The surface that the binder covers on this HTH hxlR-type domain-containing protein from Mycobacteriales spans helices, short strands and their connecting loops. It is rich in glutamates and prolines. The binder is a 67-residue helical minibinder that approaches it mainly through its third helix.

Target sequence: MRSATTDPDEPGSETALYAAMELLGQRWVLRVVWELEPGPLGFLELRRRMGNCSSSMLAERLATLTQVGILEKHPDKSYSLTPHRGATLGEALEPLWQWADKHSDTLTKATRTRPDAGQNARKRG

Starting binder sequence: SRRELIERAARRVAREYGLSEAAVAELLERNFGGAAYRYTEEDLVAVVERQVRVFRRRDPEMYRLLQ

Structure prediction before any mutation:
């Protein structure tokens, strides 16, 4: 198998697309974006909404998302989606949420038969 | 000023969605507060417009309170 090696500064580069896939494919990343769309949340509230997931994993995801400019951490320790990268990612993901809702029977059946049912978006409040 | 920036962004979004300027400005204050200096008016419009659409879809009661 061969990796594509292209100039990372080139628009539409496979490198950029693969980086987005790697980021968004990390556990909890999409869930964090979903939970923050209505407004800022602190670490403990976010963790609670996510079924009390691993604190170290959530902290790592939040640090990564902040480093890439999708989130901003505020002085009161809350996190919010940034205007350009965070909000536009939210817009880009909206068709995915609608797709998941449209196919809910199939997706729910698959996640119910797997050990990690906490990835089901319908459990978020 | 950053306050004026928030107020201008809030006015644009409130006008587009038929919402209270004060309520939208409060959302912007909650999201950014003193950190608003890091953003342009267009940035603030983008984030609060998305937030408003999220409320409209996922929390209609909160959306009514913005009016």
């Amino acid at each position: 198998m061969r990796s594509a090696t292209t100039d990372p500064d080139e628009p539409g580069s496979e490198t950029a697309l693969y980086a987005a896939m790697e980021l968004l494919g990390q556990r909890w990343v999409l869930r964090v974006v979903w939970e923050l769309e209505p407004g800022p949340l602190g670490f403990l509230e976010l963790r609670r909404r996510m079924g009390n997931c691993s604190s170290s994993m959530l902290a790592e995801r939040l640090a990564t998302l902040t480093q890439v400019g999708i989130l901003e951490k505020h002085p009161d320790k809350s996190y919010s989606l940034t205007p350009h990268r965070g909000a536009t990612l939210g817009e880009a993901l909206e068709p995915l949420w609608q797709w998941a809702d449209k196919h809910s029977d199939t997706l729910t059946k698959a996640t119910r038969t797997r050990p990690d049912a906490g990835q089901n978006a319908r459990k978020r409040g | 000023s950053r306050r004026e920036l928030i107020e201008r962004a809030a006015r644009r979004v409130a006008r587009e969605y038929g919402l209270s300027e004060a309520a939208v400005a409060e959302l912007l204050e909650r999201n950014f507060g003193g950190a608003a200096y890091r953003y342009t008016e267009e940035d603030l419009v983008a984030v609060v417009e998305r937030q408003v659409r999220v409320f409209r879809r996922r929390d209609p009661e909160m959306y009514r309170l913005l009016q």

All structures and effects on binding described here are computed, and none has been measured. Each design is built from, and compared with, the best one so far, called the reference. Substitutions always refer to the binder.

## Design 1: D43->E + R50->Q

In the third helix, D43 packs on target P83 and hydrogen-bonds to H84, while R50 forms salt bridges with target E37, E91 and E94. The binder bearing D43->E + R50->Q is predicted to underperform the reference. E43 preserves the aspartate's contacts, but Q50 only rests against target G90, so the lost charge pairing is the likelier cause.

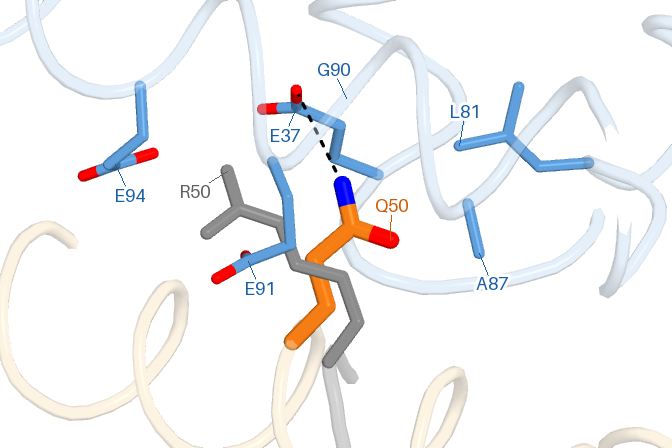
R50->Q beside target E37, G90, E91 and E94, with the old side chain gray, the new one orange and target residues blue. Here and below, any dashes link polar atoms that lie close in one sampled model; some don't hold up in repeat predictions, and the text doesn't count them.

## Design 2: R57->F + R58->Q

Further along that helix, R57 pairs with target E94, and R58 packs on target W34 and P38 and hydrogen-bonds to the W34 backbone. With R57->F + R58->Q, predicted binding weakens sharply. No reliable bound arrangement emerges, plausibly because an acidic surface loses both positive partners.

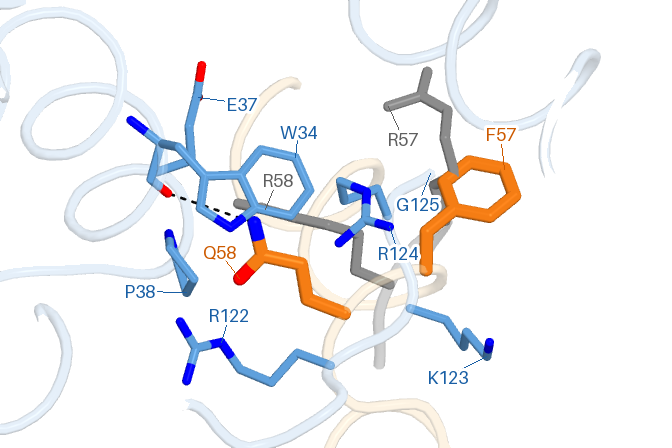
R57->F + R58->Q near target W34, E37 and P38.

## Design 3: D43->Q + R50->E

These substitutions replace the binder's partners for target H84 and the glutamate cluster. Their computed effect on binding is a large reduction, and the binder cannot be placed with confidence. E50 would bring negative charge among the target's carboxylates, making repulsion a reasonable explanation, although Q43 may contribute.

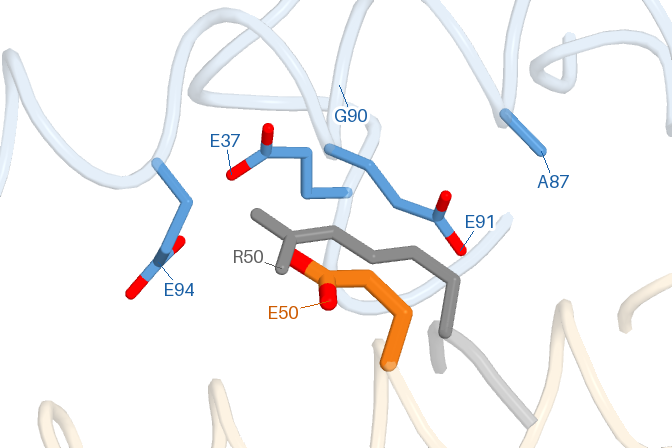
R50->E with target E37, E91 and E94.

## Design 4: D43->S + Q51->T

D43 bonds to target H84, and Q51 to the backbone of target P38. The D43->S + Q51->T variant is predicted to perform far worse than the reference. Its position on the target is unresolved. Serine and threonine may be too short to maintain those hydrogen bonds.

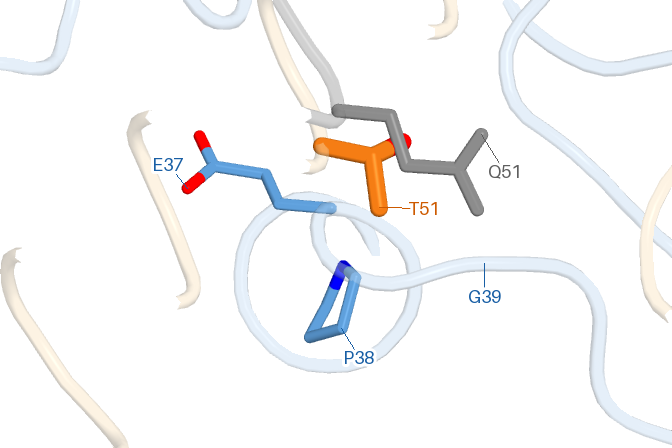
Q51->T beside target E37, P38 and G39.

## Design 5: N31->M

In the second helix, N31 packs on target P40 and makes a backbone hydrogen bond with target H74. N31->M makes the modelled interaction much weaker, leaving no dependable complex. This substitution alone is responsible, though the contacts do not reveal why.

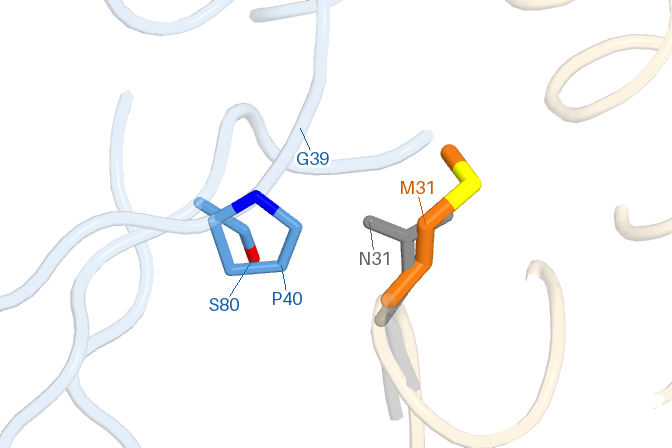
N31->M near target G39, P40 and S80.

## Design 6: V47->L

V47, in the third helix, lies against target P83 and A87. With V47->L included, the binder is expected to outbind the reference. L47 keeps P83 but leaves A87, binder F32 moves from target P83 to P40, and binder D43 stops packing on target H84 while retaining its hydrogen bond. The longer hydrophobic side chain may seat the binder better on the prolines. This design becomes the reference.

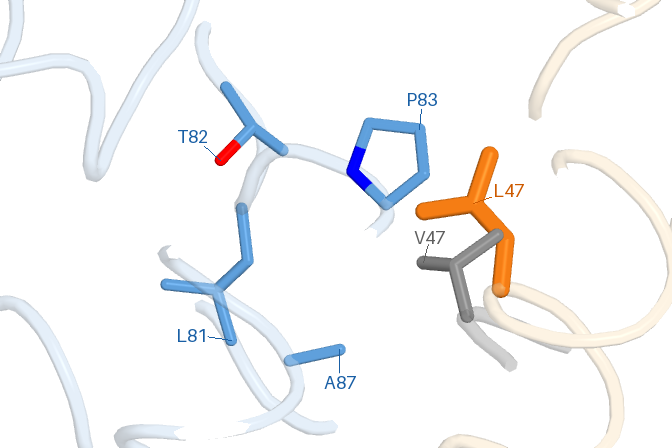
V47->L beside target P83 and A87.

## Design 7: D43->N + Q51->N

D43 still bonds to target H84, and Q51 to the target's P38 backbone. The binder bearing D43->N + Q51->N falls far below the reference in predicted binding and has no credible docking position. One substitution removes a charge and the other shortens an amide, but their effects cannot be separated here.

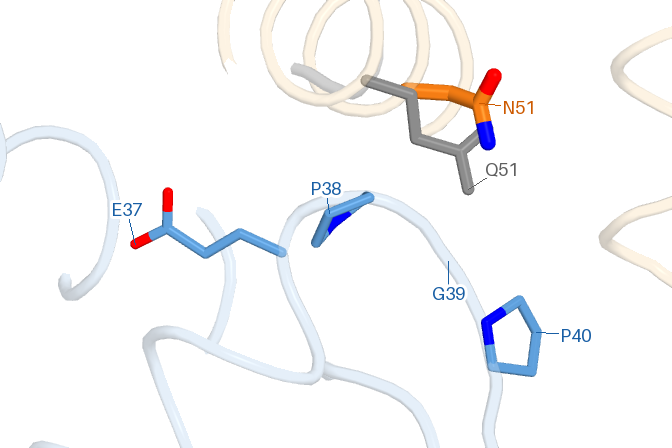
Q51->N, laid onto the earlier design's pose, near target E37, P38 and P40.

## Design 8: D43->A + F55->Y

D43 contacts target P83 and H84, while F55 packs on target P38. With D43->A + F55->Y, predicted binding weakens. A43 retains P83 but cannot bond to H84. Y55 gains a hydrogen bond to the P38 backbone as binder Q51 loses its own, so that exchange probably fails to repay the loss at H84.

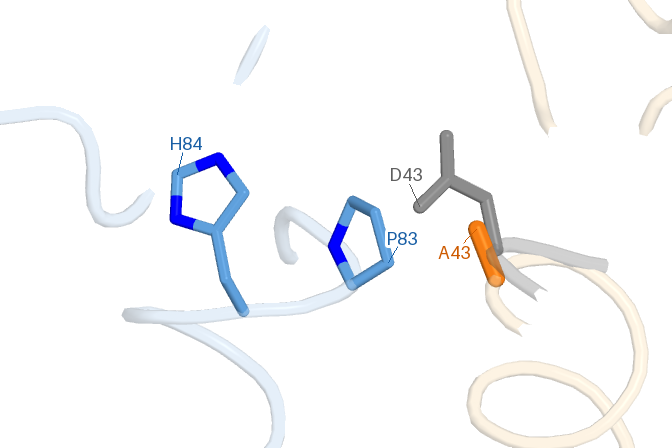
D43->A beside target P83 and H84.

## Design 9: A46->I + R50->H

A46 touches target P83, and R50 reaches target E37, E91 and E94. The computed effect of A46->I + R50->H is an improvement. I46 offers P83 more hydrophobic surface, while H50 hydrogen-bonds to E37 and E91 and packs on target A87 and G90. A snugger fit may outweigh the lost salt bridges, along with the loss of binder F32's packing on target P40 and binder Q51's backbone bond. Both substitutions enter the reference, with the credit undivided.

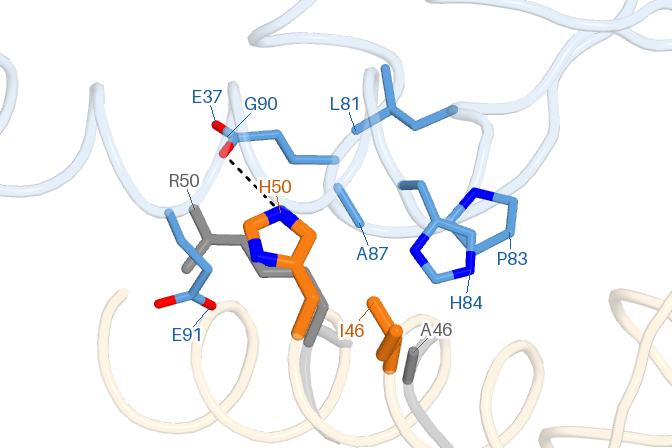
A46->I + R50->H among target E37, P83, A87 and E91.

## Design 10: N31->F + H50->R

N31 rests on target P40, and H50 bridges target E37 and E91. The N31->F + H50->R variant is predicted to perform worse than the reference. F31 still packs on P40, and R50 restores salt bridges to target E37 and E94. Histidine may suit the site better, but position 31 has already proved sensitive and could equally explain the decline.

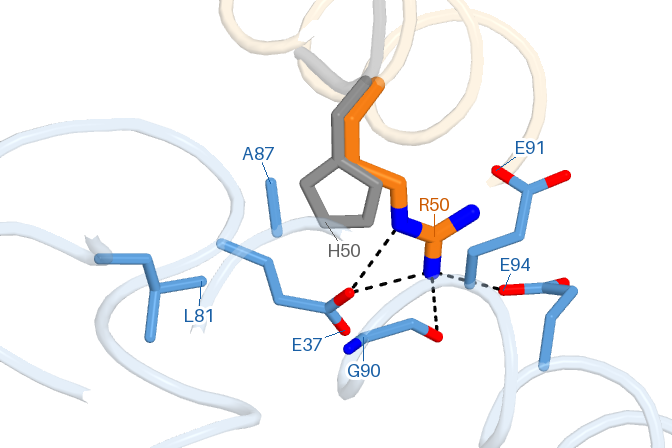
H50->R with target E37, E91 and E94.

## Design 11: V54->I

V54 packs against target E37 and P38 from the third helix. V54->I makes the modelled interaction neither stronger nor weaker. I54 touches the same residues, suggesting that the extra carbon fits but adds little. The reference keeps valine.

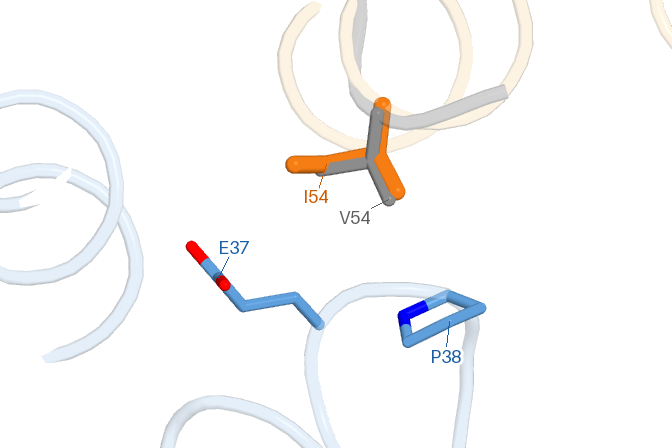
V54->I against target E37 and P38.

## Design 12: F32->Y + Q51->N

F32 now only grazes target P40, H74 and S80, and Q51 packs on target P38. With F32->Y + Q51->N included, the binder is expected to outbind the reference. Y32 settles on P40, and N51 hydrogen-bonds to the target backbone at E37 and P38.

The binder's loop also engages further: Y37 packs on target P75, R38 bonds to the target's K73 backbone, and Y39 bonds to target H74. This broader engagement may explain the gain, and both substitutions are carried forward. Since N51 is tolerated here, design 7 more likely suffered from D43->N, although the surrounding sequence has changed.

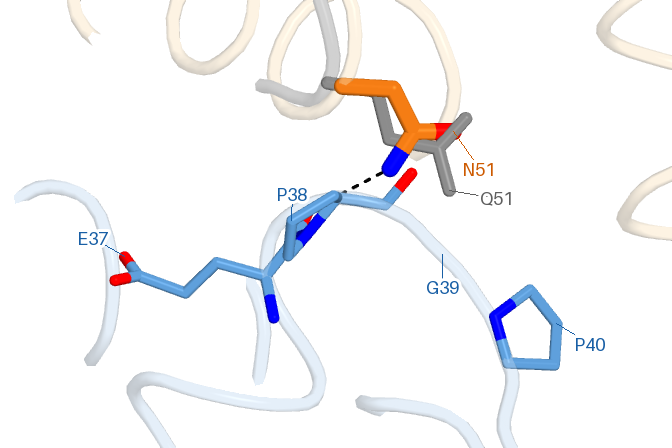
Q51->N beside target E37, P38 and P40.

## Design 13: A35->K + L47->V

A35, in the binder's loop, packs on target H74, and L47 packs on target P83. The binder bearing A35->K + L47->V is predicted to perform like the reference and is not adopted. K35 adds a salt bridge to target D76 and a hydrogen bond to target S78, and V47 keeps P83. However, the loop contacts acquired in design 12 disappear, so gains and losses may cancel.

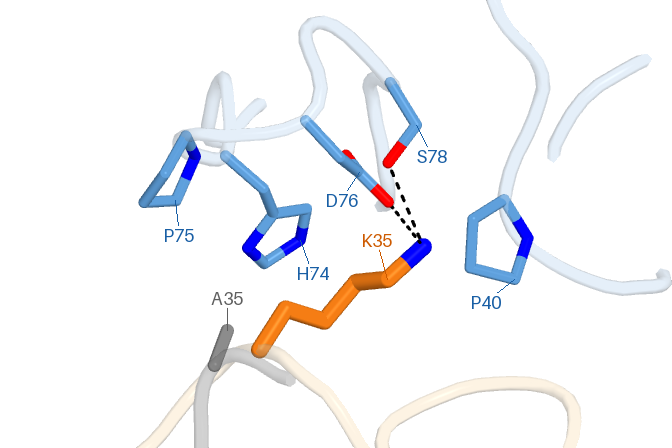
A35->K near target H74, D76 and S78.

## Design 14: D43->E + L47->V

D43 and L47 both touch target P83, with D43 also bonding to target H84. With D43->E + L47->V, predicted binding weakens. The new residues retain these contacts, but binder Y32, A35 and Y37 lose their packing on target P40, H74 and P75, respectively. Changes in side-chain length here may shift the binder enough to loosen distant contacts.

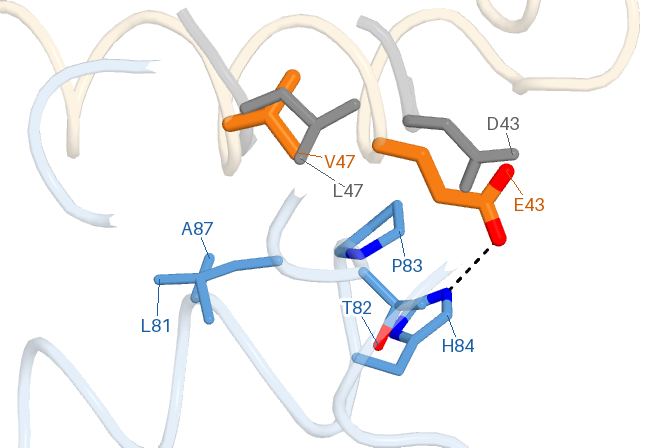
D43->E + L47->V beside target P83, H84 and A87.

## Design 15: Y32->L + R58->K

Y32 lies on target P40. R58 packs on target W34 and P38, bonds to the W34 backbone and now pairs with target E37. The computed effect of Y32->L + R58->K is a large reduction in binding. L32 leaves P40, and the loop contacts from design 12 vanish. K58 keeps the salt bridge and W34 packing but loses the backbone bond and P38, suggesting that charge alone does not replace arginine.

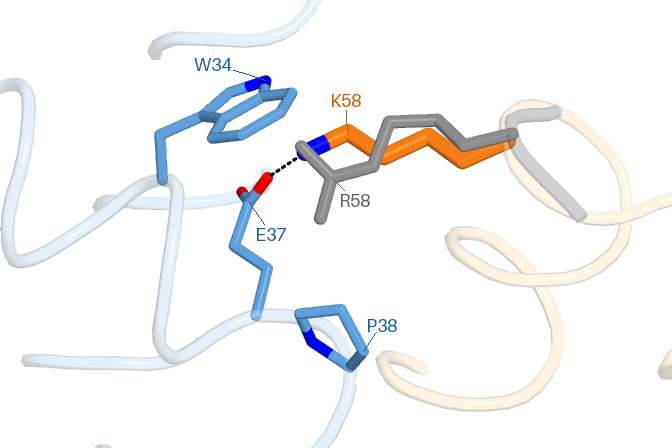
R58->K with target W34, E37 and P38.

## Design 16: H50->Q + R58->M

H50 bonds to target E37 and E91, while R58 engages target W34, E37 and P38. The H50->Q + R58->M variant is predicted to perform worse than the reference. Q50 bonds to the target's A87 backbone instead of the glutamates, and M58 only brushes W34. Losing these polar links to the acidic patch probably explains the decline.

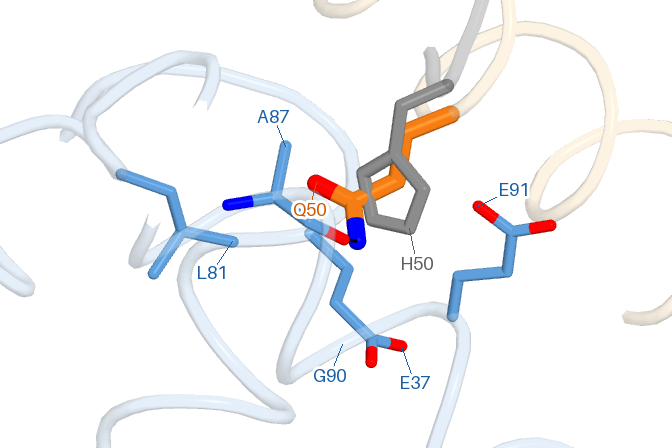
H50->Q among target E37, A87 and E91.

## What the predictions favor

Design 12 is the best overall, carrying F32->Y + A46->I + V47->L + R50->H + Q51->N. It has a confidently modelled interface and is predicted to bind far better than the starting design.

Final binder sequence: SRRELIERAARRVAREYGLSEAAVAELLERNYGGAAYRYTEEDLVILVEHNVRVFRRRDPEMYRLLQ

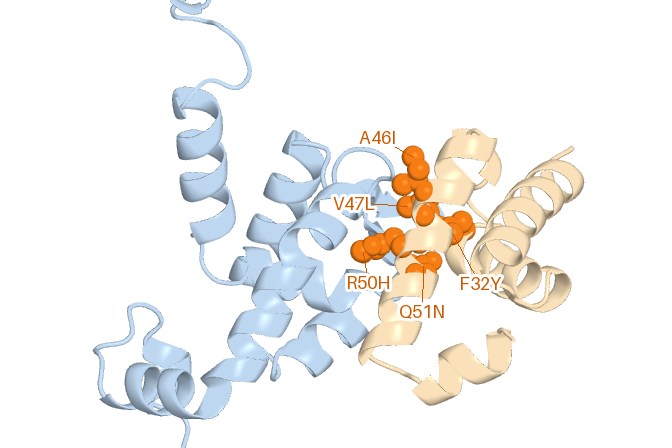
The final complex, with the target pale blue, the binder pale orange and side chains that differ from the start as orange spheres.

The predictions favor hydrogen-bond donors and positive charge facing the target's glutamates: binder H50 between E37 and E91, and arginines at binder positions 53, 57 and 58 facing E91, E94 and E37. The target's prolines favor hydrophobic or aromatic cover, with binder I46 and L47 on P83, V54 (or isoleucine) and F55 on P38, and Y32 on P40. Short polar side chains complete the fit, with binder D43 bonding to target H84 and binder N51 to the backbone at target E37 and P38. The binder's R38 and Y39 hold the strand around target E72.

The predictions argue against an acid or glutamine at binder position 50 and against replacing binder N31, D43 or R58. Most of these preferences rest on paired substitutions and remain inferences. Only the benefit of V47->L, the cost of N31->M and the neutrality of V54->I are seen in isolation.